# Designing a nanobody against adenosylcobinamide kinase

Target, bacterial adenosylcobinamide kinase: MIFIIGGENQGKLEYLFNISRFKKEDVVDCLNVDGLKAEEILMSNKPVIYNFNNLIKELLVVYDDEEKVKENIKKMIKENRKAVIISNEIGYGIVPIDKFERRYRELTGRICCEIAKESKEVHRVICGIGTIIKGEEND

Starting nanobody, numbered sequentially along the chain: QLQLVESGGGLVQAGGSMRLSCAASGSISRYAVGWHRQAPGKQRELVAAIFHEWTDYDDSVKGRFTISRDNTKNTVYLQMNSLKVEDTAVYYCARKDNTGGTVYYYWGQGTQVTVSS

Predicted complex (target, then binder):
Amino acid sequence: MIFIIGGENQGKLEYLFNISRFKKEDVVDCLNVDGLKAEEILMSNKPVIYNFNNLIKELLVVYDDEEKVKENIKKMIKENRKAVIISNEIGYGIVPIDKFERRYRELTGRICCEIAKESKEVHRVICGIGTIIKGEEND
Amino acid sequence: QLQLVESGGGLVQAGGSMRLSCAASGSISRYAVGWHRQAPGKQRELVAAIFHEWTDYDDSVKGRFTISRDNTKNTVYLQMNSLKVEDTAVYYCARKDNTGGTVYYYWGQGTQVTVSS
């Protein structure tokens, strides 16, 4: 499993295309998904899962239970060990006033830590430039 | 910087097999690594690429060629089976790189593969 993180609009997907042979058809985009689509994505065998933080958000809406969200994502990770997961980093800004947004922020942070543990490589992308923060060192 | 050294080329009869090796002076796991070939008078074309567990092949070699790698040796292999005269070319190992959003390739010197009828 490969995990790619970075701020919104940092060019994370383009970065992946530049270092791999993946194409648009290899990608499932979690942006603007709803509950039925979110569960379909959990069962997807597509190699690239883009905007993964939005999948977490929608699953939290559907299940209203952080432990159930974590359980289903852990199952997906186990069944799709080759996946490339791309997520926005969240939780670096002002703590949200909204209770749901605080739950989402905390849950996403915890899930991303688990994904990073299960990943052989973690890349951080800033302005289209990737840095390996976990995995095999270059020279 | 990164050096790529191909080996394993030579003369082979049509229908035969050959394995190419590409030894890298550094890590090959971060970026797509692959084989390209250039026949006389033709443009260089992608033959096969590998990125972690994922492989990509040109349609003309699917089912006949297999790309693999050994990260402990920083080496990429191209197993070529059922060789045809049309496979005659200089084979180049290449690694993609991304520097500031610009795609670069590191190229080896190439190894000649000649398939006789």
């Amino acid at each position: 499993m490969i995990f790619i993180i970075g701020g919104e609009n940092q060019g994370k997907l383009e970065y992946l295309f530049n270092i791999s042979r993946f194409k648009k058809e290899d990608v499932v985009d979690c942006l603007n998904v709803d509950g039925l689509k979110a569960e379909e994505i959990l069962m997807s065998n597509k190699p690239v899962i883009y905007n993964f933080n939005n999948l977490i958000k929608e699953l939290l809406v559907v299940y209203d239970d952080e432990e159930k969200v974590k359980e289903n994502i852990k199952k997906m990770i186990k069944e799709n060990r080759k996946a490339v997961i791309i997520s926005n980093e969240i939780g670096y800004g002002i703590v949200p006033i909204d209770k749901f947004e605080r739950r989402y922020r905390e849950l996403t942070g915890r899930i991303c830590c688990e994904i990073a543990k299960e990943s052989k490589e973690v890349h951080r992308v800033i302005c289209g430039i990737g840095t390996i923060i976990k995995g095999e060192e270059n020279d | 910087q990164l050096q790529l050294v191909e080996s394993g080329g030579g003369l082979v009869q049509a229908g035969g097999s050959m394995r190419l090796s590409c030894a890298a002076s550094g890590s090959i796991s971060r970026y797509a690594v692959g084989w390209h070939r250039q026949a006389p008078g033709k443009q260089r074309e992608l033959v096969a690429a590998i990125f972690h567990e994922w492989t990509d092949y040109d349609d003309s070699v699917k089912g006949r060629f297999t790309i693999s790698r050994d990260n402990t040796k920083n080496t990429v292999y191209l197993q070529m089976n059922s060789l045809k005269v049309e496979d005659t070319a200089v084979y180049y190992c290449a690694r993609k790189d991304n520097t500031g959003g610009t795609v670069y390739y590191y190229w080896g010197q190439g190894t000649q593969v000649t398939v006789s009828s």

All structures and binding effects here are computed rather than measured, and they may be mistaken.

## The CDR2 aromatics and neighboring loops

Problem 1. In the starting parent sequence, binder Arg30 touches target Ile132, and binder Phe51 sits against target Ile2, Leu16, Ile19, Ser20 and Phe22. How does Arg30Val/Phe51Met change predicted affinity?

Solution. It probably lowers it greatly. No reliable bound structure emerges. Flexible methionine may fill this largely hydrophobic patch less well than a ring, though either change could be responsible.

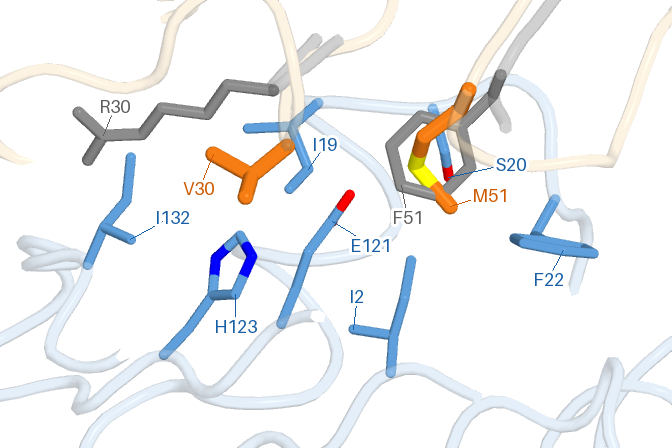
Arg30Val/Phe51Met near target Ile2, Phe22 and Ile132, with old side chains gray, new ones orange and target residues blue. Dashes in these pictures mark polar contacts in a single prediction; the text goes by what most predictions agree on, which may be fewer bonds.

Problem 2. Binder Trp54, near Phe51, touches target Phe22, Pro47 and Lys82 and hydrogen-bonds to the Lys82 backbone. Say we introduce Phe51Trp/Trp54Tyr. Gain, loss, or no real change in modelled binding?

Solution. No real change is predicted, and the parent sequence stays. Trp51 adds target Val84 and a hydrogen bond to the Ile19 backbone, while Tyr54 keeps the backbone bond but loses target Pro47. Binder His52 also packs less against target Glu121. Both sites appear to accept another aromatic ring.

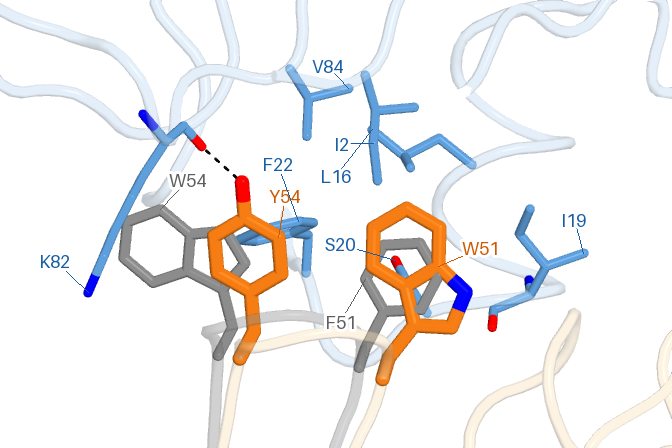
Phe51Trp/Trp54Tyr with target Ile19, Phe22, Lys82 and Val84.

Problem 3. Binder His52 touches target Ile2, Lys120 and Glu121, hydrogen-bonding to the last. Does Phe51Leu/His52Arg render the modelled binder less effective?

Solution. Yes, it is predicted to be far less effective, and cannot be placed with confidence. Losing either ring could spoil the fit around target Ile2.

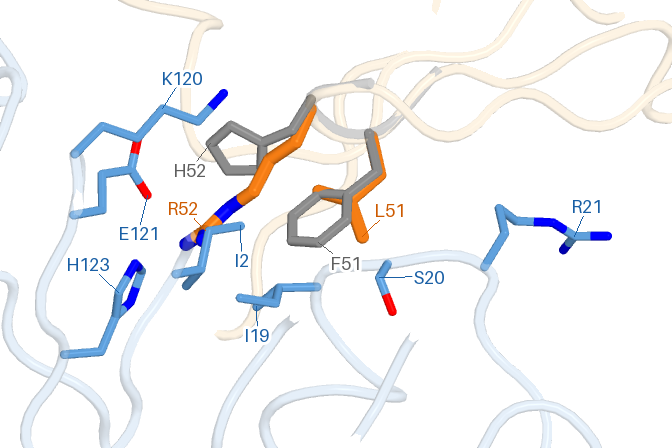
Phe51Leu/His52Arg overlaid on the parent's pose, near target Ile2, Ile19 and Glu121.

Problem 4. Binder Gly26 has no stable contact, while Arg30 rests on target Ile132. Is Gly26Tyr/Arg30Val expected to gain or lose affinity?

Solution. Neither; predicted affinity holds, and the parent sequence stays. Tyr26 finds no lasting partner and Val30 still reaches target Ile132. This points to Phe51Met as the liability in the first trial.

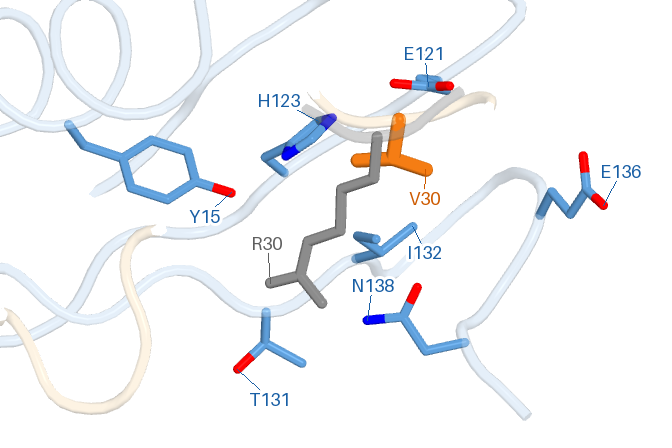
Arg30Val beside target Ile132 and its neighbors.

Problem 5. Binder Ser27 grazes target Asn138 and Asp139, and binder Phe51 occupies the hydrophobic patch. Can I order Ser27His/Phe51Val without expecting to lose binding?

Solution. No, predicted binding drops sharply, with no dependable pose. Valine is plausibly too short to replace the ring, although its effect is not isolated.

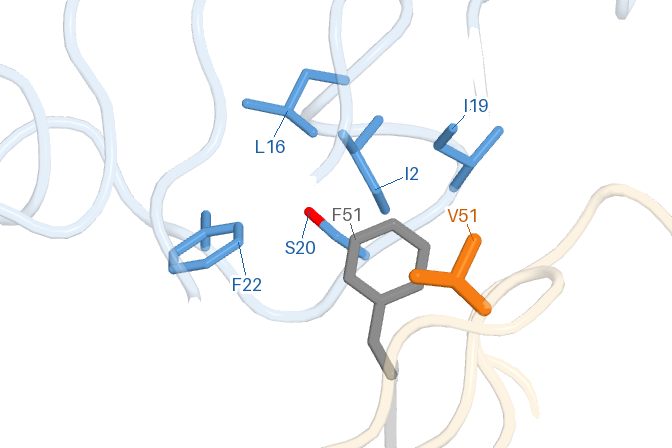
Phe51Val among target Ile2, Leu16, Ile19 and Phe22.

Problem 6. Binder His52 bonds to target Glu121, and Val103 in CDR3 touches target Asn18. What does His52Asn/Val103Leu do to computed affinity?

Solution. Computed affinity falls steeply, and the binding position becomes uncertain. Asparagine can hydrogen-bond but may lack the packing surface of histidine.

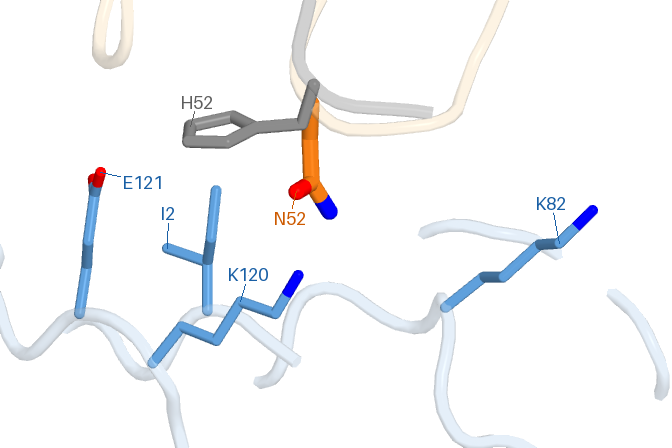
His52Asn near target Ile2, Lys120 and Glu121.

Problem 7. Say we make Gly26Tyr/His52Leu, changing the binder's noncontacting glycine and its partner for target Glu121. Gain, loss, or no real change?

Solution. A large predicted loss, without a credible complex. Gly26Tyr was tolerated earlier, so suspicion falls on Leu52, which has neither a ring nor a polar group.

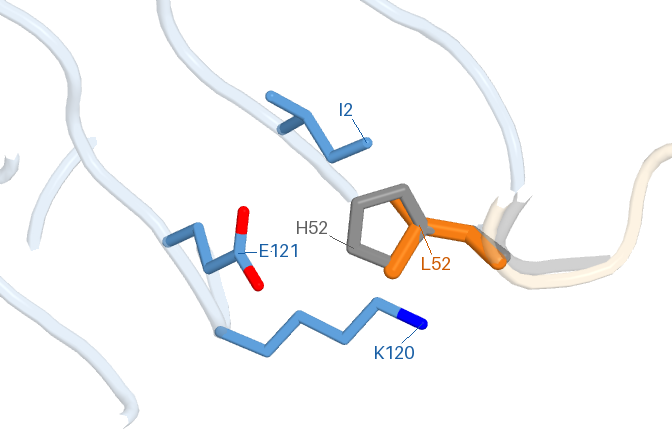
His52Leu overlaid on the parent's pose, beside target Ile2, Lys120 and Glu121.

Problem 8. Binder Phe51 lies in the hydrophobic patch, and Gly100 in CDR3 brushes target Ile129. Is Phe51Leu/Gly100Leu predicted to bind less effectively?

Solution. Yes, much less, and no trustworthy pose is found. Both variants carrying Leu51 fare badly, suggesting that hydrophobicity alone is insufficient there.

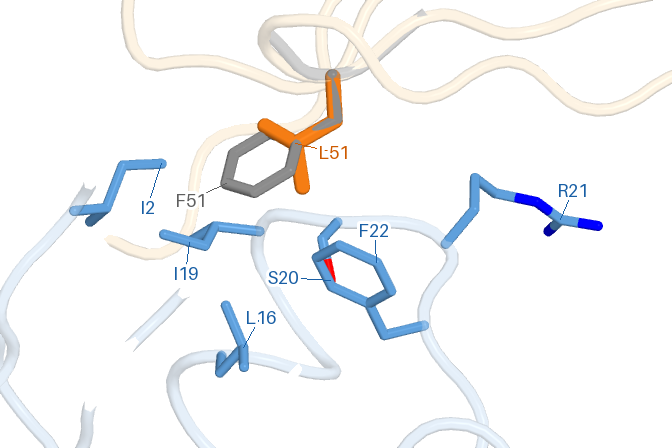
Phe51Leu overlaid on the parent's pose, among target Ile2, Leu16, Ile19 and Phe22.

Problem 9. Binder Ala32 touches target Ser20 and shares a backbone hydrogen bond with target Ile19; binder His52 engages target Glu121. What consequence does Ala32Phe/His52Asn have?

Solution. Modelled binding becomes much weaker, with no settled placement. Asn52 again accompanies a loss, though the bulk of Phe32 could contribute.

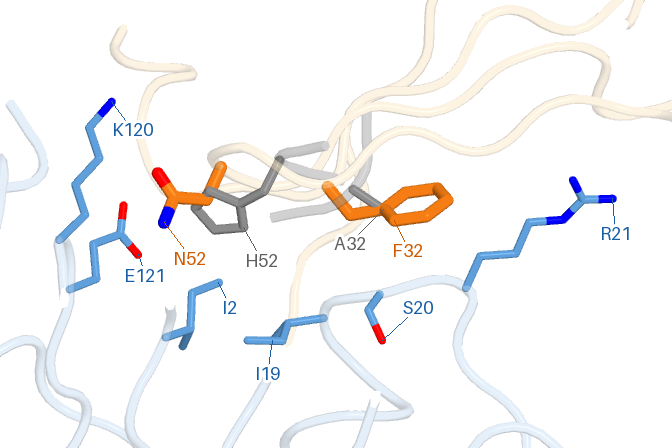
Ala32Phe/His52Asn with target Ile19, Ser20 and Glu121.

## Around the target's Tyr15 to Arg21 stretch

Problem 10. In CDR3, Asn98 touches target Asn18 and hydrogen-bonds to the target Gly128 backbone, while Thr102 has no lasting contact. Assess whether Asn98Leu/Thr102Val is likely to gain or lose affinity.

Solution. A large gain is predicted, and this becomes the parent sequence. Leu98 lies against target helix residues Tyr15, Asn18 and Ile19, while Val102 has no steady partner, so new hydrophobic packing at 98 is the likelier cause. Binder framework residue Leu46 also reaches target Arg21. The gain comes although binder Tyr31 and Ala32 lose their links to target Ile19, and binder Phe51 leaves target Leu16.

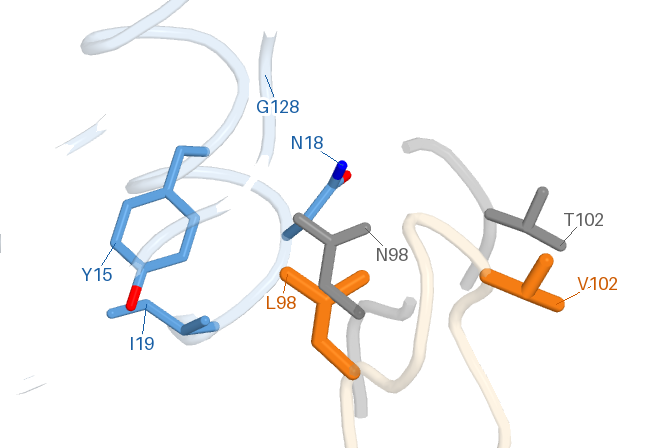
Asn98Leu/Thr102Val with target Tyr15, Asn18, Ile19 and Gly128.

Problem 11. Binder Ala32 now touches only target Ser20, and Thr55 in CDR2 has no stable contact. Can I order Ala32Leu/Thr55Ile without expecting to lose binding?

Solution. Yes, predicted binding improves, and both changes join the parent sequence. Leu32 meets target Arg21 as binder Ala49 draws back from it, and Ile55 remains unengaged. Leucine may suit the arginine's hydrocarbon stem, but the changes are not tested separately.

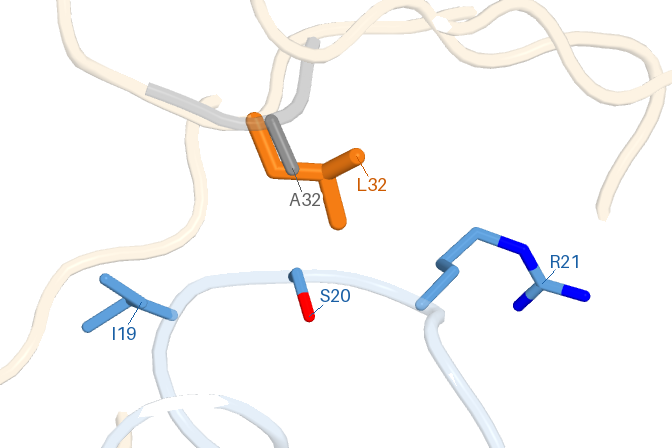
Ala32Leu beside target Ile19, Ser20 and Arg21.

Problem 12. Binder Tyr31 skims target Asp139, and binder Leu32 leans on target Arg21. How does Tyr31Phe/Leu32Phe change predicted affinity?

Solution. It probably lowers it greatly. Phe31 has no steady partner, while Phe32 touches target Ser20 and Arg21. These contacts do not explain so large a drop.

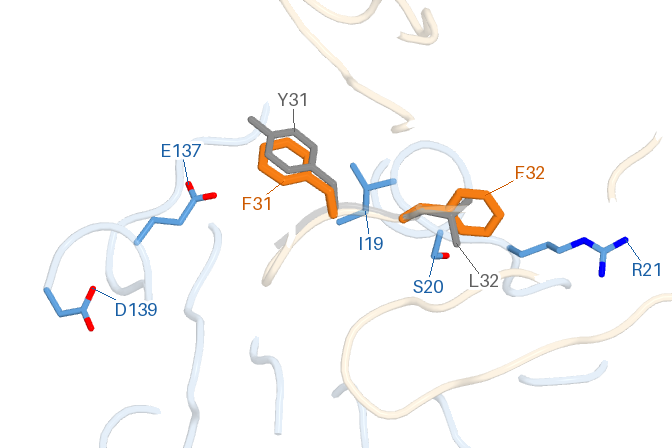
Tyr31Phe/Leu32Phe near target Ser20, Arg21 and Asp139.

## Charged contacts and the target's tail

Problem 13. Binder Ser29 grazes target Glu136, and binder His52 touches target Ile2 and bonds to target Glu121. Say we introduce Ser29Asn/His52Arg. Gain, loss, or no real change?

Solution. A large predicted loss. Asn29 hydrogen-bonds to the target Asp139 backbone, and Arg52 forms a salt bridge with target Glu121 but leaves Ile2. Binder Trp54 trades target Pro47 for Ile2 and Val84. Charge pairing apparently cannot replace histidine's compact fit.

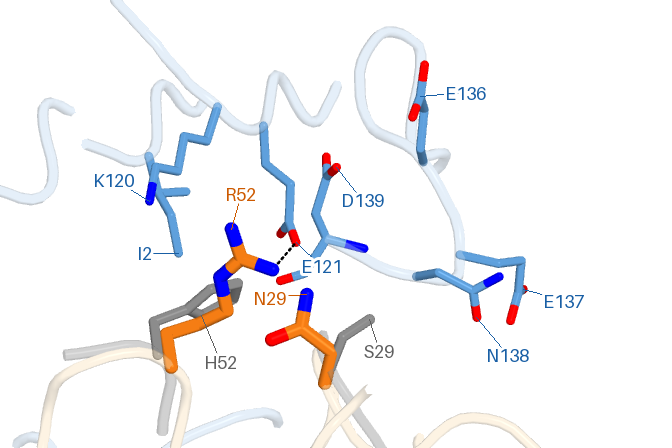
Ser29Asn/His52Arg with target Ile2, Glu121 and Asp139.

Problem 14. Binder Ser27 brushes target Asn138 and Asp139, and Asp56 in CDR2 forms a salt bridge with target Arg21. Does Ser27Ala/Asp56Leu render the modelled binder less effective?

Solution. Yes, it is predicted to be less effective. Ala27 still skims target Asp139, and binder Leu32 adds target Ser20. Leu56 touches target Arg21 but cannot pair with its charge, which is the likely cost.

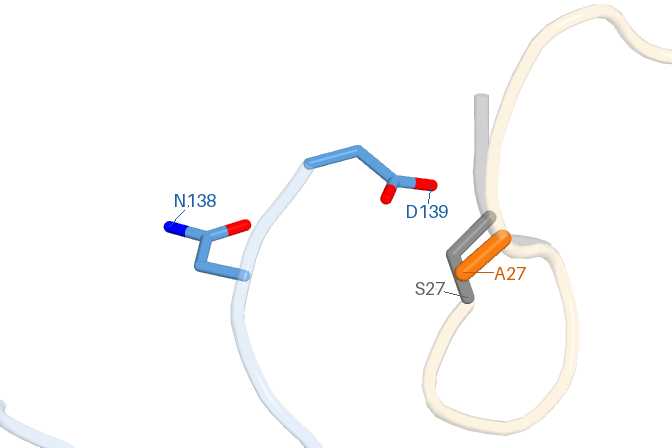
Ser27Ala beside target Asn138 and Asp139.

Problem 15. Binder Glu53 rests against target Lys82, while Lys96 in CDR3 hydrogen-bonds to the backbone of target Phe17, Asn18 and Ser20. What consequence does Glu53Gln/Lys96Gln have?

Solution. Predicted binding becomes far weaker, with no reliable complex. Lysine's positive charge may suit the carbonyls at the end of the target helix, but losing the negative charge at 53 could also matter.

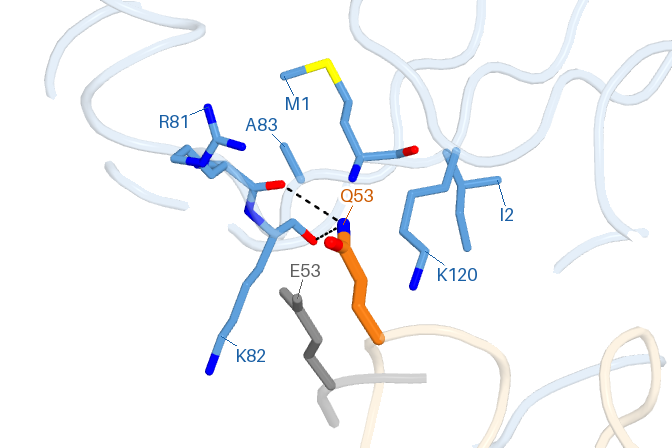
Glu53Gln near target Arg81, Lys82 and Lys120.

Problem 16. Binder Gly26 and Ser29 lightly touch target Asp139 and Glu136, respectively. Assess whether Gly26Asn/Ser29Arg is likely to gain or lose affinity.

Solution. Likely neither; computed affinity holds, and the parent sequence stays. Asn26 remains marginal, Arg29 lies against target Glu136, and binder Tyr31 hydrogen-bonds to target Asp139. The tail may be too mobile to reward extra contacts.

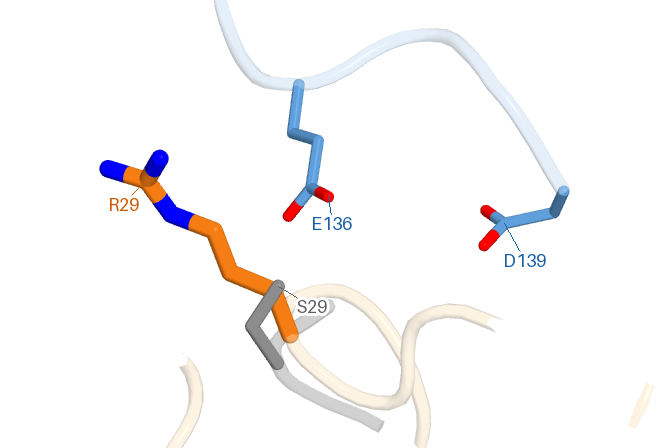
Ser29Arg with target Glu136 and Asp139.

Problem 17. In CDR2, Ala49 just reaches target Arg21, and Glu53 contacts target Lys82. Can I order Ala49Thr/Glu53Ala without expecting to lose binding?

Solution. No, predicted binding drops. Thr49 meets target Arg21, Ala53 still touches target Lys82, and binder Leu32 adds target Ser20. With packing preserved, the cost may be lost negative charge near target Arg81 and Lys82, though Thr49 could share the blame.

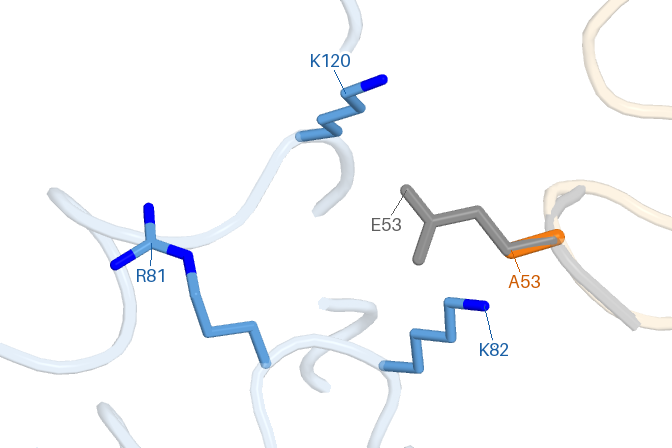
Glu53Ala beside target Arg81, Lys82 and Lys120.

Problem 18. Binder Ser27 skims the target's tail, and binder Phe51 contacts target Ile2, Ile19, Ser20 and Phe22. How does Ser27Arg/Phe51Asp change predicted affinity?

Solution. It probably lowers it greatly, leaving no convincing pose. Burying a charge here should be costly, and the result matches every other variant lacking a ring at 51.

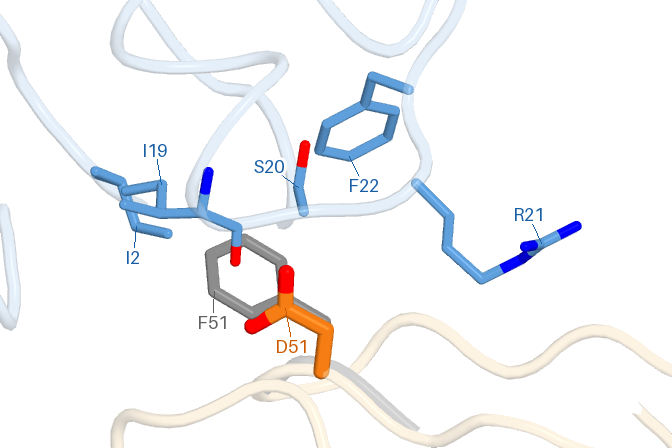
Phe51Asp overlaid on the parent's pose, among target Ile2, Ile19, Ser20 and Phe22.

## The whole interface

The best design carries Ala32Leu/Thr55Ile/Asn98Leu/Thr102Val. It is predicted to bind far better than the start, with moderate confidence in its interface.

Final sequence: QLQLVESGGGLVQAGGSMRLSCAASGSISRYLVGWHRQAPGKQRELVAAIFHEWIDYDDSVKGRFTISRDNTKNTVYLQMNSLKVEDTAVYYCARKDLTGGVVYYYWGQGTQVTVSS

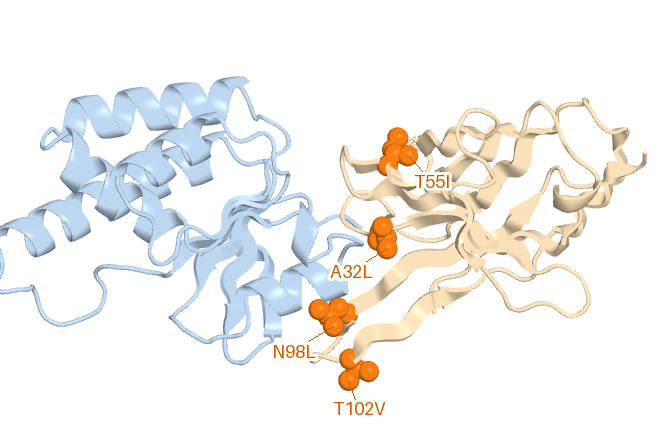
The final complex, with the target pale blue, the binder pale orange and side chains that differ from the start as orange spheres.

The predictions favor an aromatic core in CDR2: phenylalanine or tryptophan at 51 against target Ile2, Ile19 and Phe22, histidine at 52 by target Glu121, and tryptophan or tyrosine at 54 by target Lys82. They also favor binder Leu98 on the target helix and binder Leu32 against target Arg21. Binder charges that seem worth keeping are Asp56 for target Arg21, Glu53 near target Lys82, and Lys96 at the end of the helix.

Because the changes come in pairs, these assignments are inferences. Binder positions 26 and 30 appear tolerant, and extra contacts with the target's tail bring no evident benefit. The predictions disfavor a nonaromatic residue at 51, replacing His52, phenylalanine at 32, and neutralizing the binder's interface charges.